# Mutating a nanobody against an NlpC/P60 family protein

Target, an NlpC/P60 family protein from Bacteroidales: MGGMTMSGVDCSGFVYNVYKDVYGISLPRNSQDIEKVVDPINDRKKLEEGDLVFFNGRSGKVNHVGIYIKDDTFVHTSTSRGVMISNLNEKYWANVYRRGGRHPELKDKKDKNKKA

Starting nanobody, numbered sequentially along the chain: QVQLVESGGGLVQAGGSLRLSCAASGYTDDYIVFGWFRQAPGKEREGVAAMTSSGRLRLYADSVKGRFTISRDKGKNTVYLQMDSLKPEDTATYYCAAHRSTRGGGTYIQWGQGTQVTVSS

Predicted structure:
Amino acid sequence: MGGMTMSGVDCSGFVYNVYKDVYGISLPRNSQDIEKVVDPINDRKKLEEGDLVFFNGRSGKVNHVGIYIKDDTFVHTSTSRGVMISNLNEKYWANVYRRGGRHPELKDKKDKNKKA
Amino acid sequence: QVQLVESGGGLVQAGGSLRLSCAASGYTDDYIVFGWFRQAPGKEREGVAAMTSSGRLRLYADSVKGRFTISRDKGKNTVYLQMDSLKPEDTATYYCAAHRSTRGGGTYIQWGQGTQVTVSS
Repeated sequence: MGGMTMSGVDCSGFVYNVYKDVYGISLPRNSQDIEKVVDPINDRKKLEEGDLVFFNGRSGKVNHVGIYIKDDTFVHTSTSRGVMISNLNEKYWANVYRRGGRHPELKDKKDKNKKA
Repeated sequence: QVQLVESGGGLVQAGGSLRLSCAASGYTDDYIVFGWFRQAPGKEREGVAAMTSSGRLRLYADSVKGRFTISRDKGKNTVYLQMDSLKPEDTATYYCAAHRSTRGGGTYIQWGQGTQVTVSS
């Protein structure tokens, strides 16, 4: 999929807004702090819709975050391309992949959503 | 081979509404994300709205949030884009797209042919 552009929103801001609007969960505003409030998921096969995926930047710190969907596919933003859907097996993302994470409240909140 | 067919485009005055439809042939169980994209002349294609196959995650570009609603018809393999409070800036060719998984762990994108939306002031 090409880019989906959302002005004024970075990767952590996108995740913050989605978690608030969809799950009713208030996350920290930056990716490093978001990682601190989730339970790590080191086995990619255990990732589920809504889990977070974290990626390293040049400094070795977490620099990017996205929302896992299924089949190694995640939704995220990039500053150069806007909102995107990408796959963890793509060469670029595989090289910088750090780990997954699950917010403690996520299971309960996923069950609240109604069909539109 | 799966096909996506958009319909519902047309000419509408500013402030009006249109509902776009995207019919998908075949089963949608292997679809990961349904999306709506648009491209105005001289501009790059931009994502407008997306919805996971579960329906639980729905995403919108800031420029359309609160005005556009993505949805799907349970049982018809049809995805909709309800467009309210239309503005001339919404004028574009609108495309539906579906991301589908492959057995090998990759994904691919299927695109519709597009439907024109023109909003007059």

All structures and outcomes here are computed, and none has been confirmed by experiment.

## Round 1: L to I at position 59

Is this binder improved by L to I at position 59, in CDR2?

Prediction: It appears so, and the mutant becomes the parent sequence. Leucine rests against target F14, V18 and V75; isoleucine keeps F14 and V75 but trades V18 for V83. Branching closer to the backbone may suit this hydrophobic patch better.

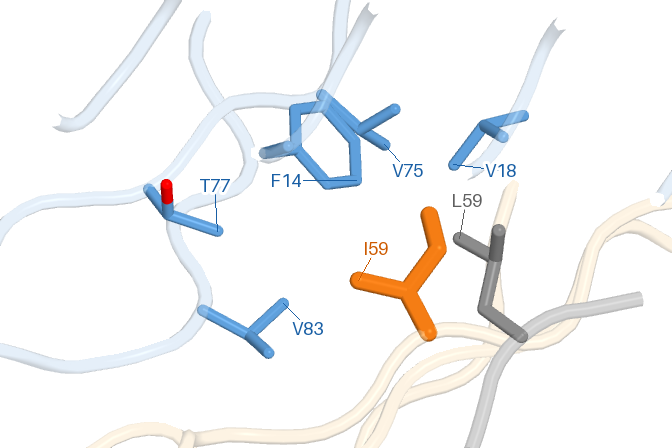
L to I at position 59 beside target F14, V18, V75, T77 and V83, with the old side chain gray, the new one orange and target residues blue. The close-ups each come from a single predicted structure, whose polar contacts are dashed; the text goes by what most predictions agree on, which may be fewer bonds.

## Round 2: V to W at position 33

Which direction does binding move with V to W at position 33, in CDR1?

Prediction: Sharply downward. Valine sits against target I69, V75 and I85. Tryptophan leaves I69 and reaches F14 and V83, while the binder shifts and loses its salt bridge and backbone hydrogen bond to target R81. The ring is probably too bulky.

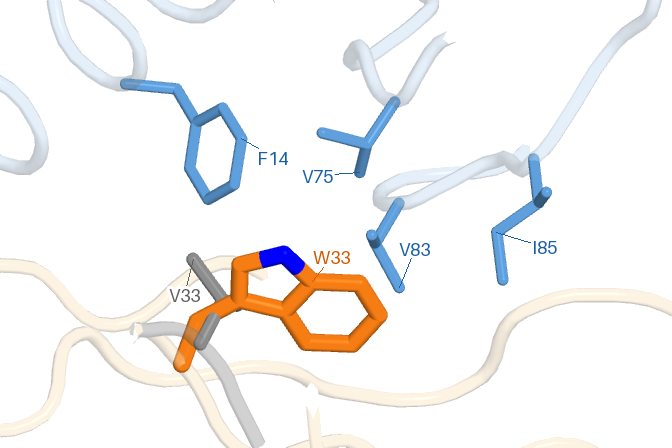
V to W at position 33 with target F14, V75, V83 and I85, the old binder overlaid on the new pose.

## Round 3: S to D at position 54

Does S to D at position 54, in CDR2, cost us anything in binding?

Prediction: No, it gains binding, and the mutation is carried forward. Serine only grazes target E49, whereas aspartate puts a negative charge near that acidic residue. Like charges normally repel, so the contacts do not explain the gain.

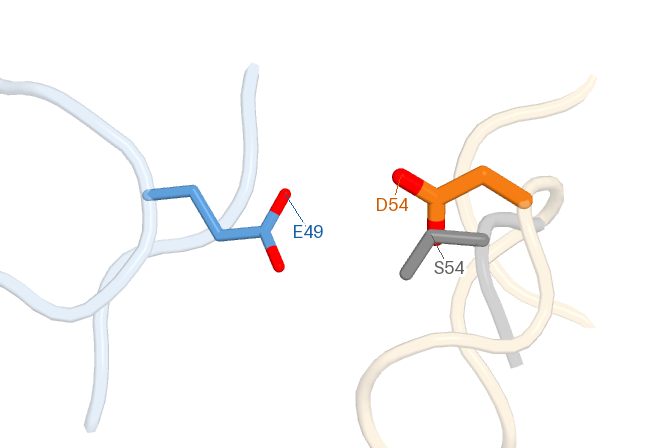
S to D at position 54 beside target E49.

## Round 4: I to W at position 59

How does I to W at position 59 affect affinity for the target?

Prediction: Affinity decreases greatly. Tryptophan keeps isoleucine's contacts with target F14, V75 and V83 and adds M4 and I85. However, the binder moves, separating its V33 from target I69 and its E44 from target R81. The patch seems unable to take so large a residue without disturbing neighboring contacts.

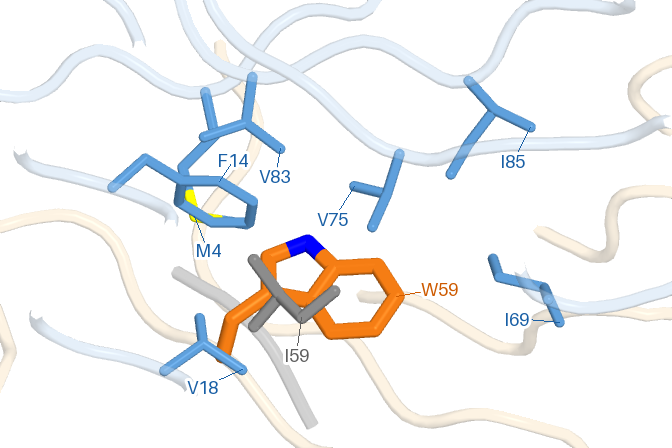
I to W at position 59 among target M4, F14, V18, I69, V75, V83 and I85.

## Round 5: Y to V at position 31, R to I at 56, I to L at 59

Is the binder worse than the parent sequence after these mutations in CDR1 and CDR2?

Prediction: Yes, it binds much worse. Neither residue at 31 makes lasting target contact. R56 hydrogen-bonds to the backbone of target N113 and lies against K114, whereas isoleucine only brushes V22 and E49. Leucine at 59 undoes the gain of round 1 in sequence terms, swapping target V83 back for V18. That reversal probably contributes, though the other mutations may too.

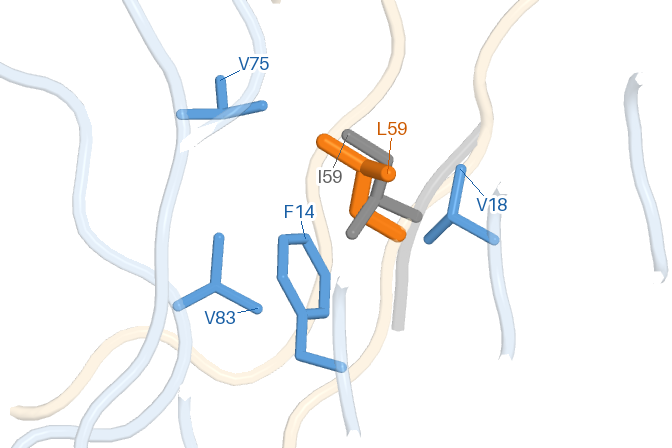
I to L at position 59 with target F14, V18, V75 and V83.

## Round 6: R to N at position 56

Is binding gained or reduced with R to N at position 56, in CDR2?

Prediction: Reduced. The shorter, uncharged asparagine gives up arginine's contacts with target N113 and K114 and hardly meets V22 and E49. Losing those contacts with nothing to compensate may explain the decline.

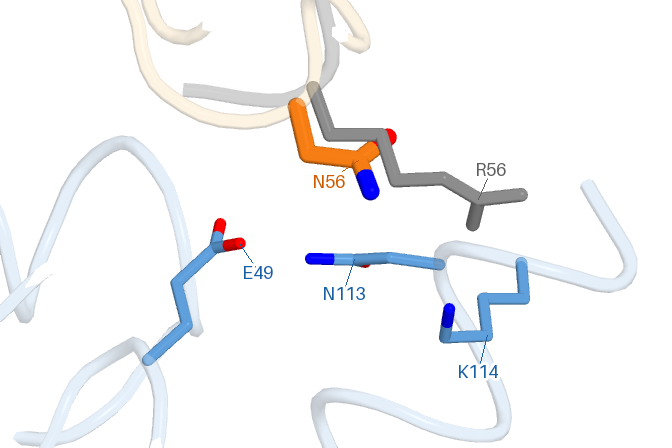
R to N at position 56 with target E49, N113 and K114.

## Round 7: G to P at position 35, L to F at 57, S to R at 101

Is this binder improved by these mutations, one in each CDR?

Prediction: It appears not; binding worsens. Proline presses on target I85, which glycine scarcely reaches. Phenylalanine turns leucine's glancing contacts into packing against target V18, V22, Y23, E49, I67 and I69. Arginine replaces serine's hydrogen bond to target D71 with a salt bridge but approaches the positive K70. Binder I32, V33 and A50 each lose a contact, and no single mutation can be blamed.

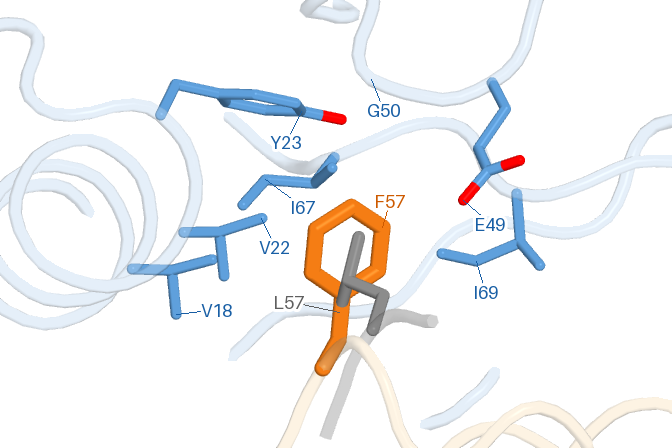
L to F at position 57 among target V18, V22, Y23, E49, G50, I67 and I69.

## Round 8: G to W at position 35, A to I at 50, L to F at 57

Which direction does binding move with these mutations in CDR1 and CDR2?

Prediction: Downward. Tryptophan meets target M4 and I85, position 50 exchanges I85 for M4, and phenylalanine lies against V18, V22, I67 and V75. The binder shifts, gaining hydrogen bonds to target G3 and K70 but losing its links to R81. The combined bulk may be too much.

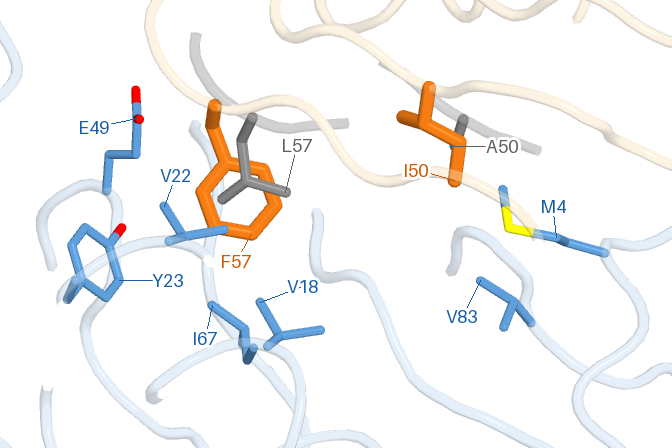
L to F at position 57 and A to I at 50, with target M4, V18, V22, Y23, E49, I67 and V83.

## Round 9: R to V at position 56, H to Y at 99, Y to E at 108

Do these mutations in CDR2 and CDR3 cost us anything in binding?

Prediction: No, binding improves, and all three join the parent sequence. Valine surrenders target N113 and K114 and only skims V22 and E49, so arginine's contacts are evidently dispensable in this combination. Tyrosine, like histidine, rests on target I85, and neither residue at 108 holds a target contact. Binder L57 now settles against target Y23 and E49. That packing or the larger ring at 99 may help, but neither is isolated.

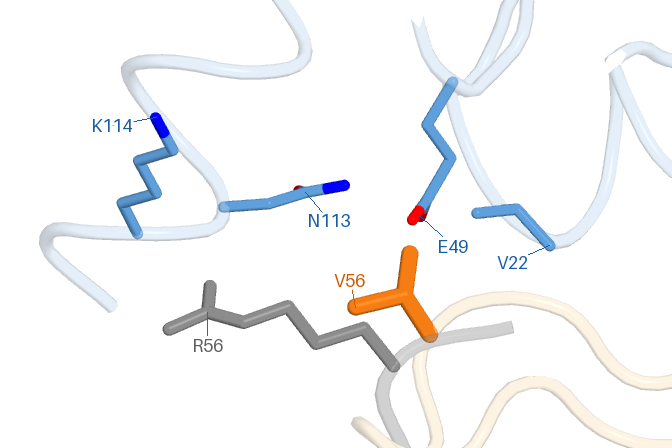
R to V at position 56 with target V22, E49, N113 and K114.

## Round 10: L to N at position 57, R to F at 58, Y to R at 99

What do these mutations in CDR2 and CDR3 do to affinity?

Prediction: Affinity decreases greatly, and the complex cannot be modelled reliably. In the parent sequence, L57 contacts target V22, Y23 and E49, R58 grazes V18, and Y99 covers I85. Placing polar or charged groups against largely hydrophobic surfaces is a plausible cause, but the new contacts are unknown.

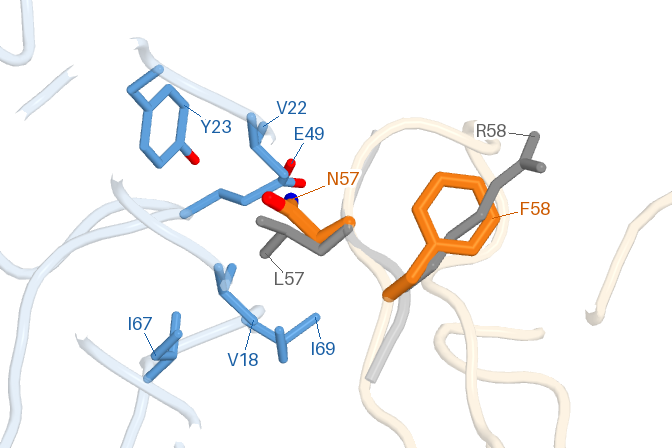
L to N at position 57 and R to F at 58, overlaid on the earlier pose, with target V18, V22, Y23, E49, I67 and I69.

## Round 11: V to L at position 33

Is the binder worse than the parent sequence after V to L at position 33?

Prediction: Yes, it binds worse. Leucine retains valine's contacts with target I69 and I85 and adds V75. Together with the larger loss from tryptophan, this suggests a snug site with little room beyond valine.

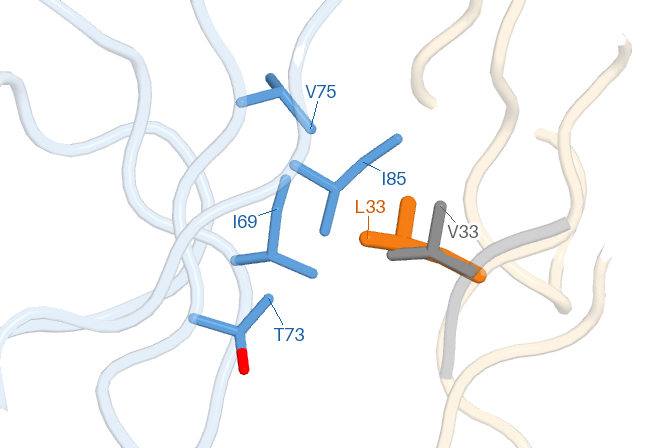
V to L at position 33 with target I69, T73, V75 and I85.

## Round 12: S to D at position 101

Is binding gained or reduced with S to D at position 101, in CDR3?

Prediction: Reduced. Serine hydrogen-bonds to target D71. Aspartate still touches D71 but loses that bond and brings a like charge close, which probably accounts for the decline.

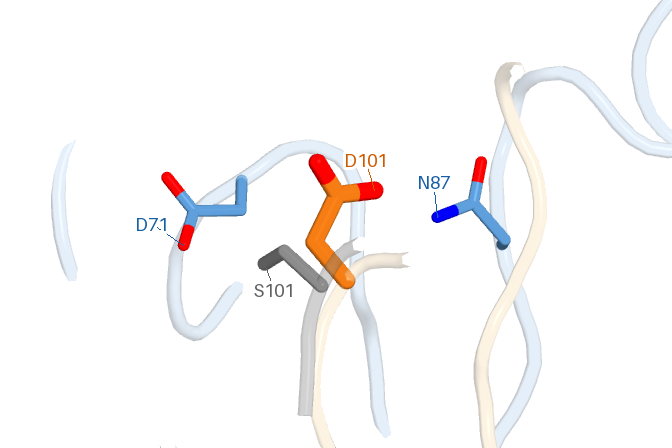
S to D at position 101 with target D71 and N87.

## Round 13: I to D at position 59, Y to M at 99, G to N at 106

Is this binder improved by these mutations in CDR2 and CDR3?

Prediction: It appears not; binding worsens sharply, and no dependable pose emerges. In the parent sequence, I59 sits against target F14, V75 and V83, Y99 meets I85, and G106 brushes N87. Burying aspartate's charge in the hydrophobic patch is the likeliest problem, although it is not tested alone.

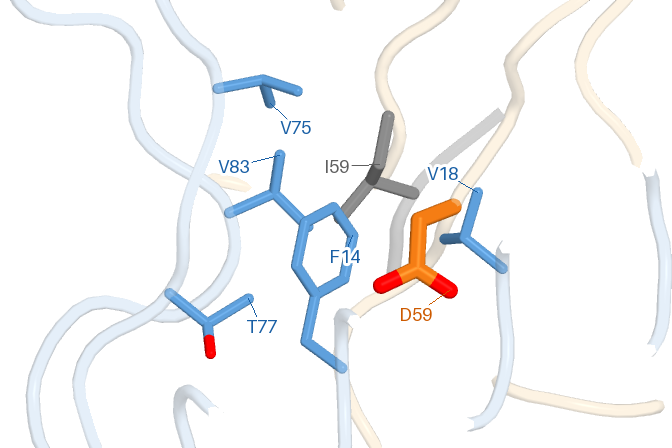
I to D at position 59 with target F14, V18, V75, T77 and V83.

## Round 14: T to A at position 107

Which direction does binding move with T to A at position 107, in CDR3?

Prediction: Downward. Threonine hydrogen-bonds to target T73 and N87, while alanine, lacking a hydroxyl, keeps no lasting contact. The backbone of binder G105 also loses its bond to target N87, suggesting that threonine helps anchor the loop.

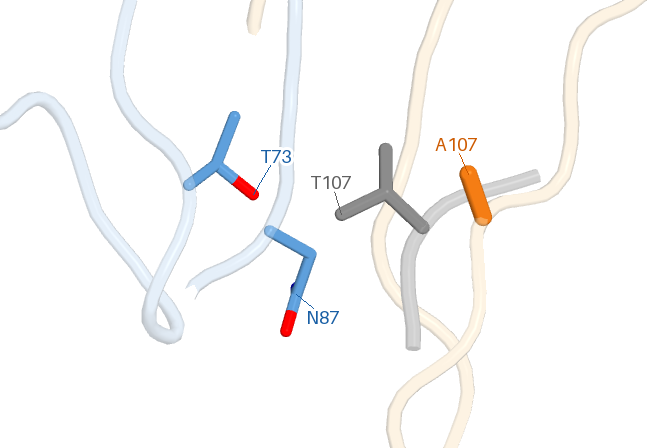
T to A at position 107 with target T73 and N87.

## Round 15: I to Q at position 32

Does I to Q at position 32, in CDR1, cost us anything in binding?

Prediction: Yes, much binding is lost. Isoleucine lies against target K70 and T73, but glutamine keeps only K70. Binder S101 and T107 also lose their hydrogen bonds to target D71 and T73. A branched hydrophobic residue here may support CDR3 better than a flexible polar one.

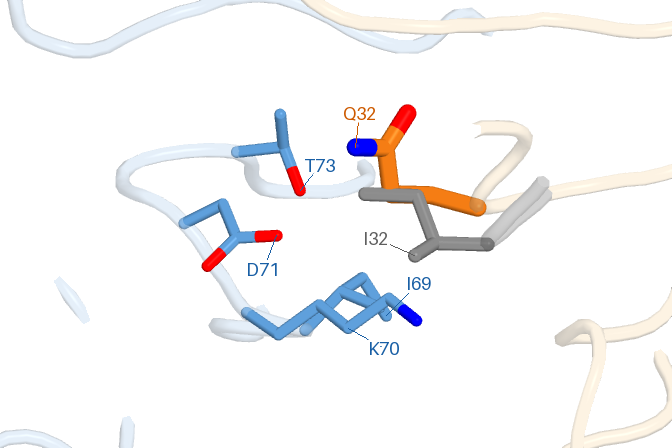
I to Q at position 32 with target I69, K70, D71 and T73.

## Round 16: D to Y at position 54, Y to V at 99, G to L at 106

How do these mutations in CDR2 and CDR3 affect affinity?

Prediction: Affinity decreases greatly. Position 54 loses its proximity to target E49, valine still contacts I85, and leucine, like glycine, only grazes N87. The same two CDR3 hydrogen bonds vanish as in round 15. A disturbed loop may be responsible, but the mutations' effects cannot be separated.

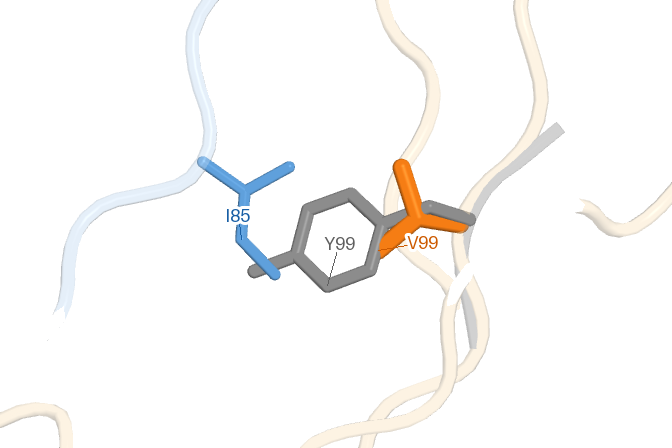
Y to V at position 99 beside target I85.

## Round 17: A to F at position 50, V to S at 56, I to V at 59

Is the binder worse than the parent sequence after these mutations in CDR2?

Prediction: No, it binds about the same, and the parent sequence stays. Phenylalanine presses against target V83 and I85, which alanine hardly reaches, and serine adds a hydrogen bond to E49. Valine at 59 keeps target F14 and picks up V18 but loses V75 and V83. Gains and losses may cancel.

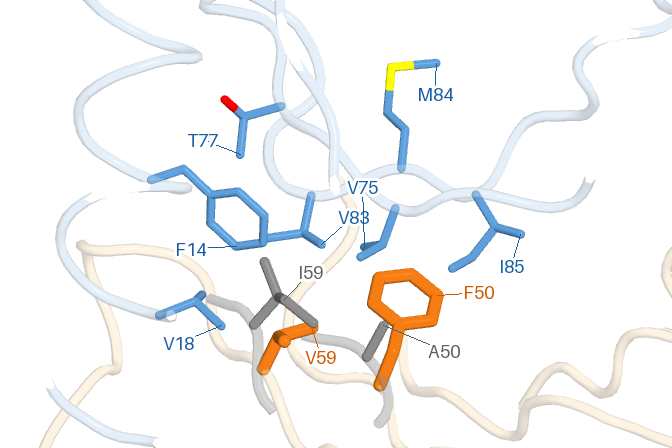
I to V at position 59 and A to F at 50, with target F14, V18, V75, T77, V83, M84 and I85.

## The final design

The best design comes from round 9 and is predicted to bind far better than the starting nanobody. It carries S to D at position 54, R to V at 56, L to I at 59, H to Y at 99 and Y to E at 108.

Final sequence: QVQLVESGGGLVQAGGSLRLSCAASGYTDDYIVFGWFRQAPGKEREGVAAMTSDGVLRIYADSVKGRFTISRDKGKNTVYLQMDSLKPEDTATYYCAAYRSTRGGGTEIQWGQGTQVTVSS

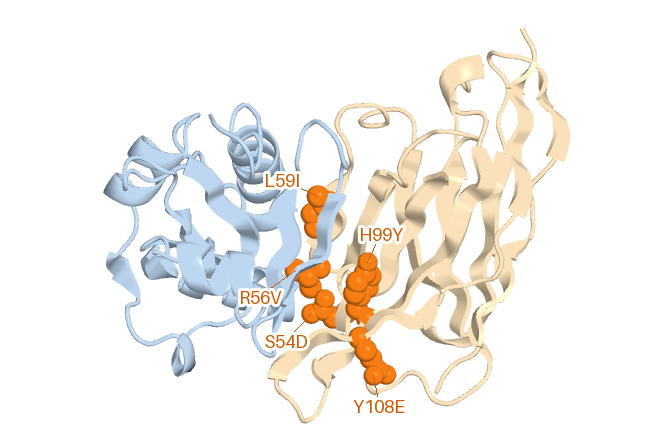
The final complex, with the target pale blue, the binder pale orange and side chains that differ from the start as orange spheres.

## What this target wants from a binder

The predictions favor modest, branched hydrophobic side chains at the core: binder I59 against target F14, V75 and V83, binder V33 against I69 and I85, and binder I32 against K70 and T73. Binder L57 and Y99 extend this packing, though neither is tested alone.

Around that core, they favor small hydroxyl side chains, with binder S101 bonding to target D71 and binder T107 to T73 and N87. The backbone of binder G47 also bonds to target R81 and V83. Aspartate is preferred to serine at binder position 54, for reasons the contacts leave open.

The predictions argue against enlarging position 33, tryptophan or probably a charge at 59, glutamine at 32, an acid at 101 and removing the hydroxyl at 107. Extra contacts alone are a poor guide, especially when bulk shifts the binder away from target R81.